The target was an extradiol dioxygenase from Pseudomonadota.

Target sequence: MKKSIAITLPVRDLERSKAFFSALGFSFDPQFGSGHGCGMVVSDDIFVMLCAESFFGTLTRKPMADPRTSTIALLCLFCDSRAEVDAVASKALSLGATLPEDPQDHGFMYQHGFADLDGHMWALTHIEDAPARQPAEYAAVQI

Starting minibinder: SNLMALYERQNALWTAFMALVMRLHKLRKAGDSPENVKQKKKVRAQMERAKELEDETKEAMAAQ

Modelled complex:
């Protein structure tokens, strides 16, 4: 069964975070945004909404966790190659992210990661011989 | 409570905004038939309305 997902991430500086992820190669369309946040396209059915912290606080009565001191989620991006994993991690570091661990090579799987400008944890994974990410994103589940 | 209702309203409005973003993205991928162009315009107007209501809800929360 096919589903879509939109993940809202609170950020401290919306324009700085937008610039960070744009430089990593993610698309932002002015029509996907508001003064409260902007839509980052991961795929046709997967979006990350970068959201101003002040607005995020209006979505829930629970206190916001600080991603710099607490890990809530690990967001895994599947890359088409080992080279893409390394390039994204290196670019993220140059833009102010931190790289909490060295890359891991398990043969069938190559993984790296970064903590973004707000401390959200992103994994970067390439699985050898996996279907290409782009074609798989357009495949329909038939029942 | 009144404040609880405002949080629920804001959550629903933001959820609608996210759904509209994803709908607009799909309409852009489907090409520019006259119907798709009309639907994109409608979706953008709905997104703007959701933003207006989100702002009003935030102001109402601040008045609590």

All structures and binding outcomes here were computed, with no experimental measurements behind them.

## Trial 1: Asp55Ala

Against the starting reference, Asp55Ala was predicted to be equivalent. Alanine gave up a hydrogen bond from helix 2 to target His36, and binder Gln10 lost its bond to target Thr58. Neither bond appeared essential. The reference stayed unchanged.

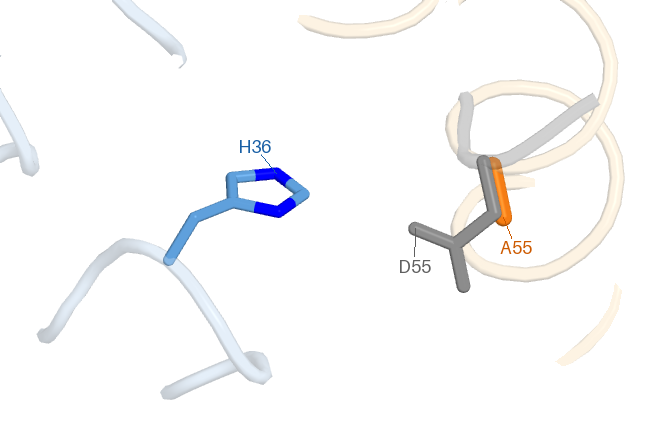
Asp55Ala beside target His36, with the old side chain gray, the new one orange and the target blue. In every panel, a dashed line is a polar contact in that particular model; the text follows the consensus of the predictions, so the two can differ.

## Trial 2: Trp14Leu/Val21Ile

Trp14Leu/Val21Ile brought a large predicted impairment and was dropped. On binder helix 1, Trp14 had hydrogen-bonded to target Thr8 and nestled against Met49, Cys51, Phe55 and Leu59, while Val21 had touched target Phe32 and Phe47. The variant could not be placed reliably. Leucine may have underfilled the tryptophan site, but the mutations were not separated.

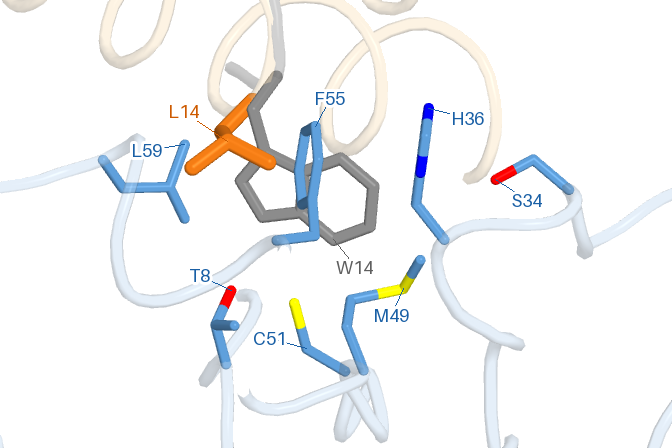
Trp14Leu overlaid on the earlier pose, near target Thr8, Met49, Phe55 and Leu59.

## Trial 3: Lys26Phe/Met47Val

With Lys26Phe/Met47Val applied, predicted binding was reduced, and the reference stood. Binder Lys26 had formed a salt bridge with target Asp45, whereas Met47 on helix 2 had only grazed target Gln31. Losing the charge pair was a plausible cause, though the variant's placement was uncertain.

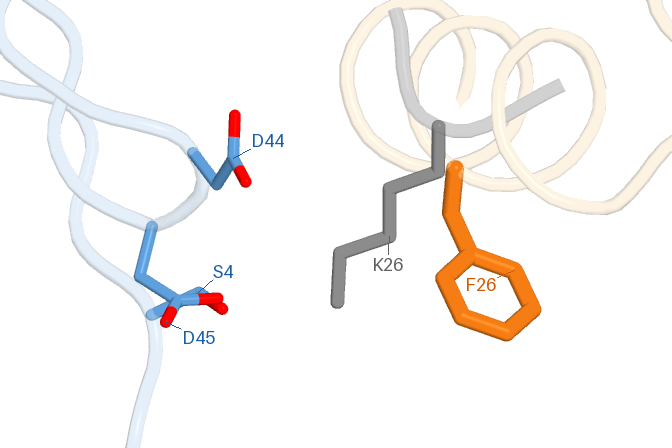
Lys26Phe with target Ser4, Asp44 and Asp45.

## Trial 4: Tyr7Glu/His25Ser

The Tyr7Glu/His25Ser variant's predicted affinity sank below the reference. Binder Tyr7 had rested on target Thr58, Thr60 and Arg61. Binder His25 had contacted target Phe32, Val41 and Phe47 and hydrogen-bonded to Asp44. Serine was perhaps too short for that site, but no dependable pose emerged and either mutation could have contributed. Neither was kept.

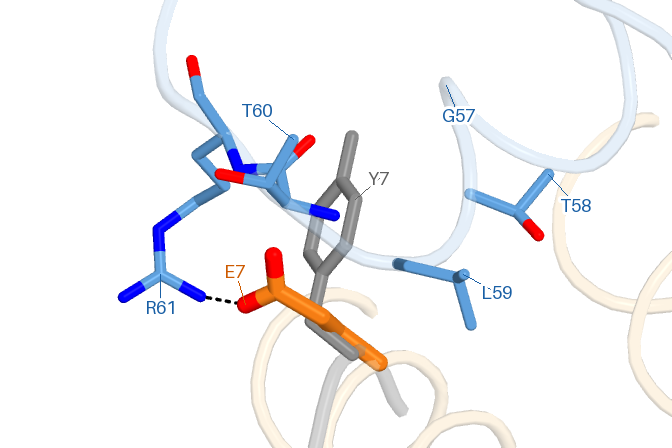
Tyr7Glu with target Thr58, Thr60 and Arg61.

## Trial 5: Val21Arg/Arg28Ile

Weaker binding was computed for Val21Arg/Arg28Ile, which was discarded. Arginine put a long, charged side chain where valine had met target Phe32 and Phe47. Isoleucine could not reproduce binder Arg28's salt bridge to target Asp29 or hydrogen bond to Gln31. Without a trustworthy pose, either explanation remained conjecture.

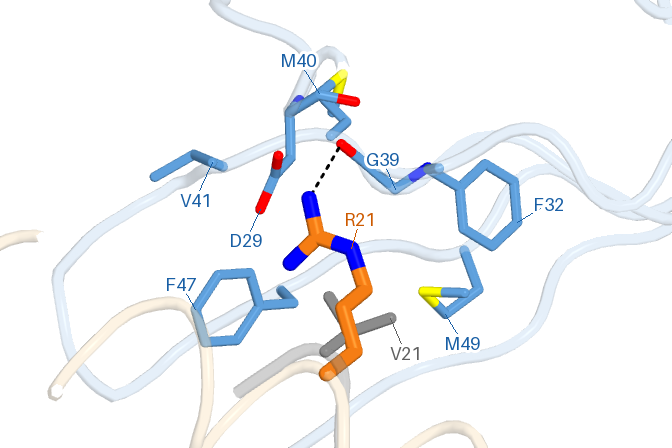
Val21Arg with target Phe32, Val41 and Phe47.

## Trial 6: Met4Asp/Arg28Met

Compared with the reference, Met4Asp/Arg28Met was predicted to be better and replaced it. Early in helix 1, Asp4 added a salt bridge to target Arg61, which methionine had merely touched. Binder Met28 kept contact with target Phe32 but surrendered the polar links to Asp29 and Gln31, while binder Arg44 picked up a hydrogen bond to that glutamine. The new charge pair plausibly helped, though neither mutation was tested alone.

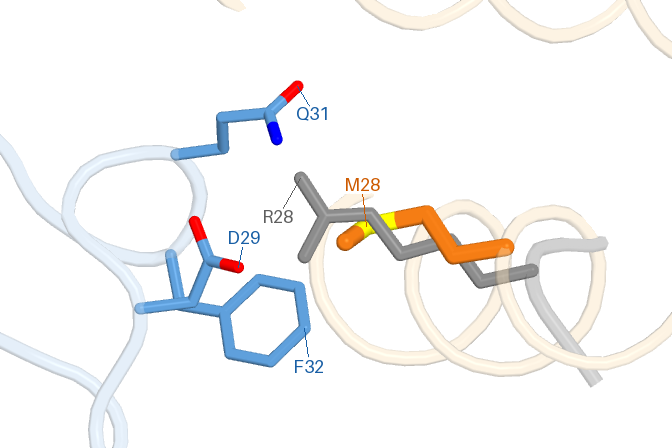
Arg28Met with target Asp29, Gln31 and Phe32.

## Trial 7: Lys51Val

Lys51Val gave a predicted improvement and was carried forward. Both side chains reached from helix 2 to target Ser34, and binder Glu54 gained contact with target His36 relative to the reference. A compact, uncharged residue may have let the helix settle more comfortably against this loop.

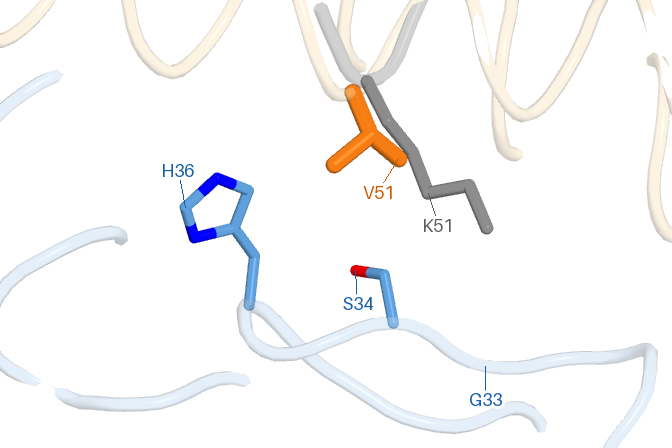
Lys51Val with target Gly33, Ser34 and His36.

## Trial 8: Trp14Met/Met47Thr

With Trp14Met/Met47Thr in place, modelled binding was sharply reduced, and the pair was rejected. The variant found no convincing orientation. Binder Met47 had scarcely reached target Gln31, so suspicion fell, without proof, on position 14: methionine lacked both tryptophan's broad ring and its hydrogen-bond donor for target Thr8.

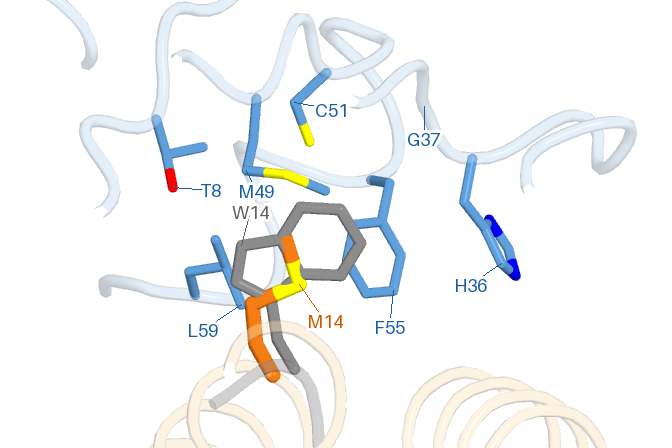
Trp14Met with target Thr8, Met49, Cys51 and Phe55.

## Trial 9: Gln10Leu/Asn11Leu

The expected affinity of Gln10Leu/Asn11Leu fell below the reference, which was retained. Binder Leu10 lay against target Phe55, Thr58 and Leu59 without glutamine's hydrogen bond to Thr58. Binder Leu11 only brushed target Leu59, whose backbone asparagine had hydrogen-bonded. Extra packing, including binder Lys58 against target Phe55, apparently did not compensate for the polar side chains.

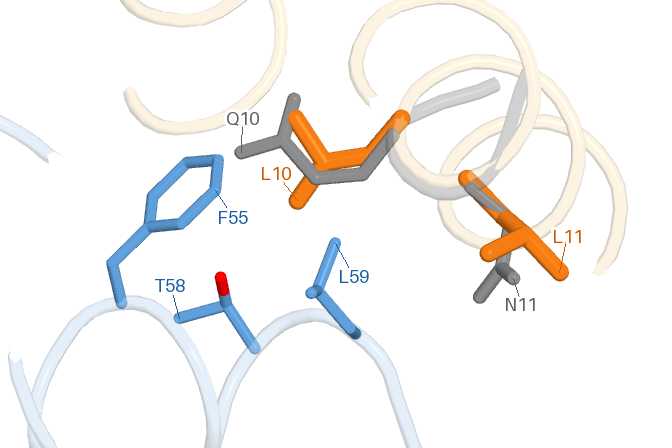
Gln10Leu/Asn11Leu with target Phe55, Thr58 and Leu59.

## Trial 10: Trp14Tyr/Phe17His

Much weaker binding was computed for Trp14Tyr/Phe17His, and it was set aside. Tyrosine preserved the hydrogen bond to target Thr8 but no longer reached Met49 or Cys51. Histidine made no lasting contact where phenylalanine had covered target Gly33, Ser34 and Met49. The hydrogen bond was seemingly insufficient once so much packing had gone.

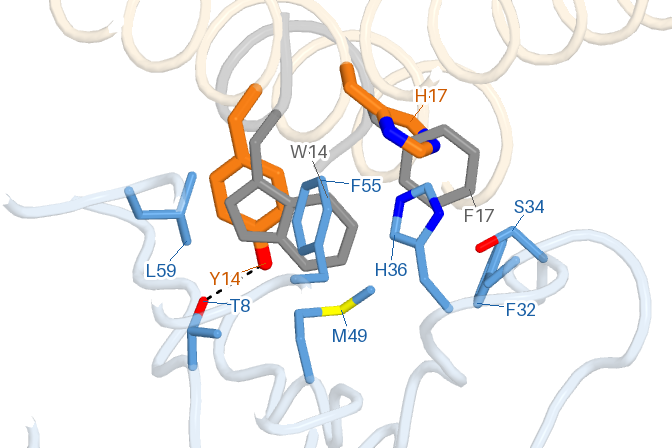
Trp14Tyr/Phe17His with target Thr8, Ser34, Met49 and Phe55.

## Trial 11: Asp4Asn/Gln10Ile

Against the reference, Asp4Asn/Gln10Ile was predicted to be far worse and was dropped. Asparagine reduced the salt bridge with target Arg61 to a hydrogen bond. Isoleucine still touched target Phe55 and Thr58 but could not hydrogen-bond to the latter. That bond had vanished harmlessly in trial 1, suggesting that the lost charge or isoleucine's branched shape mattered more.

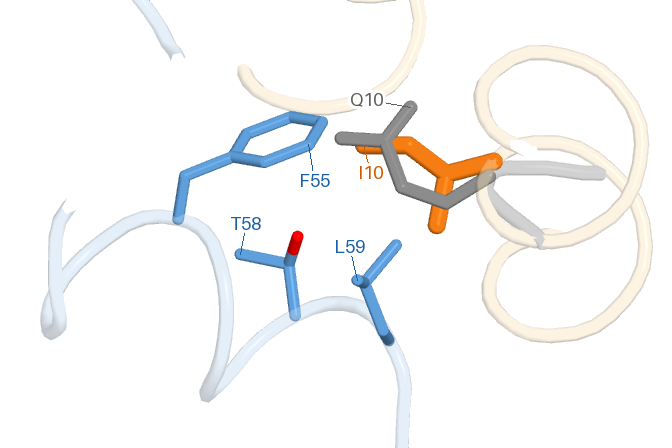
Gln10Ile with target Phe55, Thr58 and Leu59.

## Trial 12: Leu3Phe/Leu24Ala

Leu3Phe/Leu24Ala produced a predicted impairment and was not retained. Binder Phe3 failed to hold leucine's contact with target Arg61, while Ala24 kept target Phe32 but lost Gln31. Binder Val21 and His25 also came away from Phe32, and Val51 from target Ser34, so looser packing along this loop may have contributed.

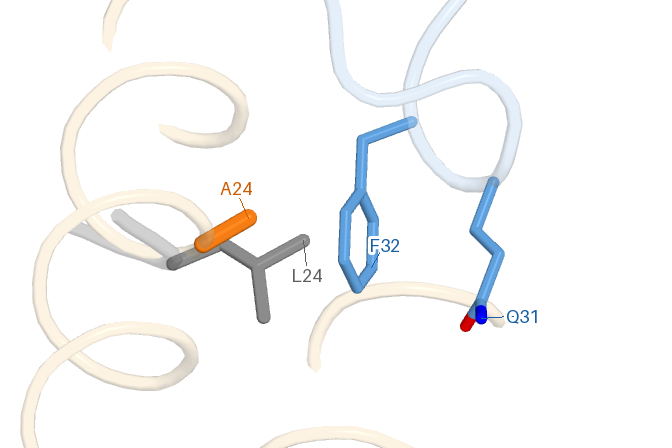
Leu24Ala with target Gln31 and Phe32.

## Trial 13: Phe17Val

With Phe17Val applied, predicted binding declined, leaving the reference in place. Midway along helix 1, valine touched target Phe32 instead of Gly33, Ser34 and Met49. Despite some new contacts elsewhere, binder Leu24, His25 and Met28 all lost Phe32. The binder's phenyl ring probably helped seat this target loop.

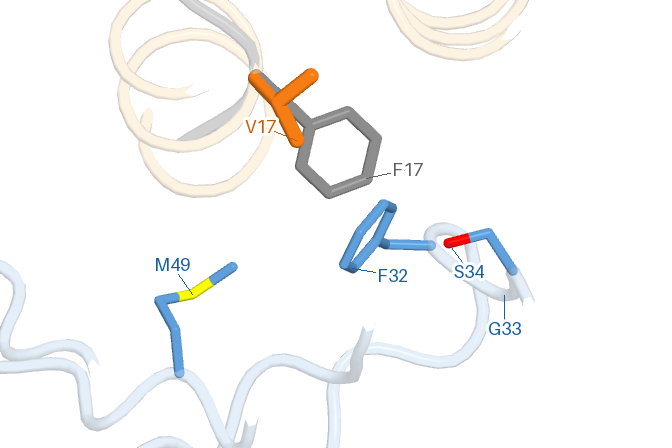
Phe17Val with target Phe32, Gly33, Ser34 and Met49.

## Trial 14: Met18Ser/Lys58Leu

The Met18Ser/Lys58Leu variant's modelled affinity rose above the reference, and both mutations were carried forward. Serine kept contact with target Met49 but lost Ala6, which binder Met22 picked up. On helix 2, leucine added target Phe55 to lysine's contact with Thr58. Fuller hydrophobic coverage of that target helix was a plausible benefit, though serine's share was unresolved. Binder Gln10 again lost its hydrogen bond.

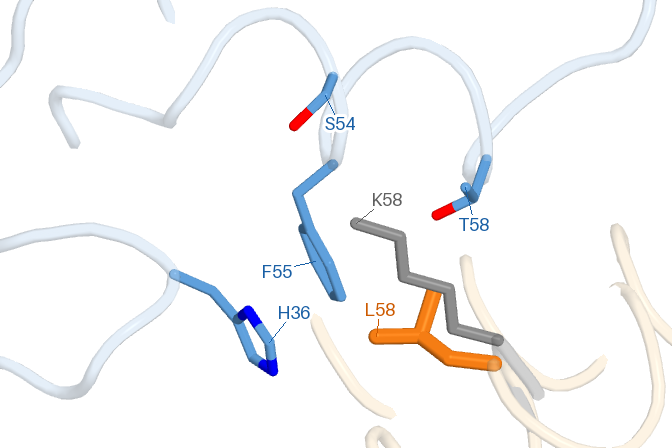
Lys58Leu with target Phe55 and Thr58.

## Trial 15: Tyr7Ser/Leu24Ile

Essentially unaltered binding was computed for Tyr7Ser/Leu24Ile, so the reference stood. Serine still touched target Arg61 and hydrogen-bonded to the backbone of Thr58, Leu59 and Thr60, perhaps offsetting the lost ring packing. Isoleucine met target Phe32 as leucine had.

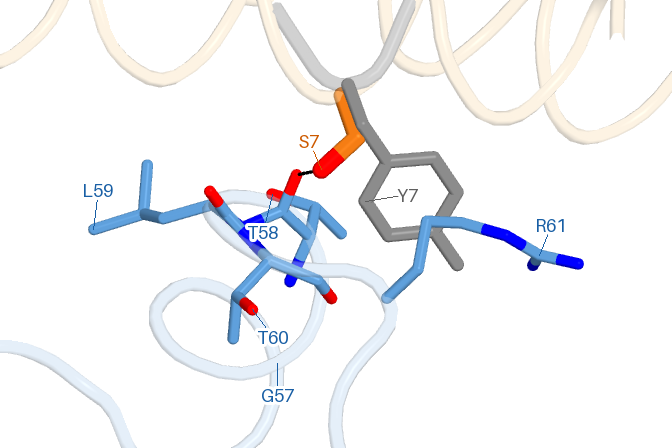
Tyr7Ser with target Thr58, Leu59, Thr60 and Arg61.

## Trial 16: His25Tyr

Relative to the reference, His25Tyr was predicted to be equivalent and was not adopted. Tyrosine preserved histidine's contacts with target Phe32, Val41 and Phe47 and its hydrogen bond to Asp44, adding some packing there. Either polar aromatic ring seemed to suit this site.

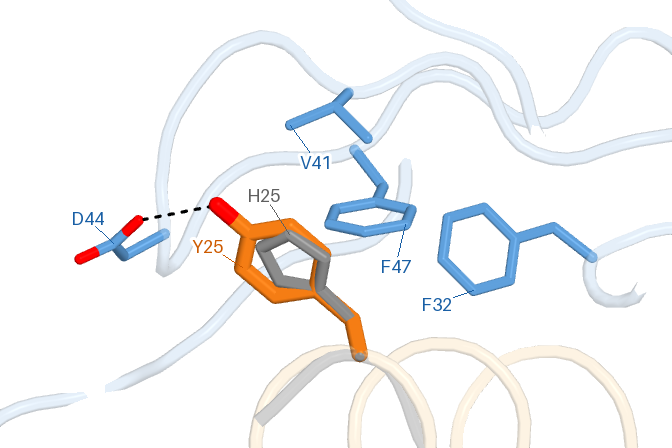
His25Tyr with target Phe32, Val41, Asp44 and Phe47.

## Final design

The trial 14 variant ranked best, with predicted binding far better than the start. It carried Met4Asp/Met18Ser/Arg28Met/Lys51Val/Lys58Leu, and its interface was modelled with confidence.

Final sequence: SNLDALYERQNALWTAFSALVMRLHKLMKAGDSPENVKQKKKVRAQMERAVELEDETLEAMAAQ

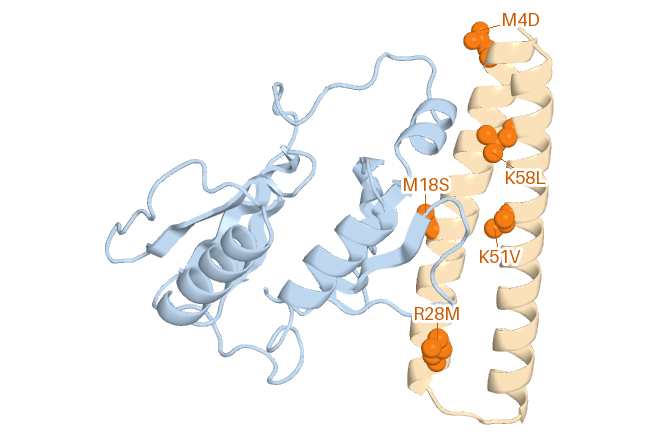
The final complex, with the target pale blue, the binder pale orange and side chains differing from the start as orange spheres.

## What the predictions favored

Binder helix 1 carried most of the interface. The predictions favored large hydrophobic rings at its center: Trp14 between target Thr8, Met49 and Phe55, and Phe17 over target Gly33 and Ser34. Every variant replacing Trp14 fared far worse, although each had a second mutation. Around target Phe32 and Phe47, the preferred binder had nonpolar residues at 21, 22, 24 and 28, with histidine or tyrosine at 25.

The favored polar residues were binder Asp4 facing target Arg61, Lys26 facing target Asp45, and Gln10 and Asn11 beside target Thr58 and Leu59. On helix 2, Val51 was preferred over lysine, as was Leu58 alongside Ser18. Binder position 7 tolerated serine, and 55 tolerated alanine.

The predictions, mostly from paired mutations, argued against shrinking binder positions 14, 17, 24 or 25, placing charge at 21, neutralizing 4 or 26, and making 10 and 11 aliphatic.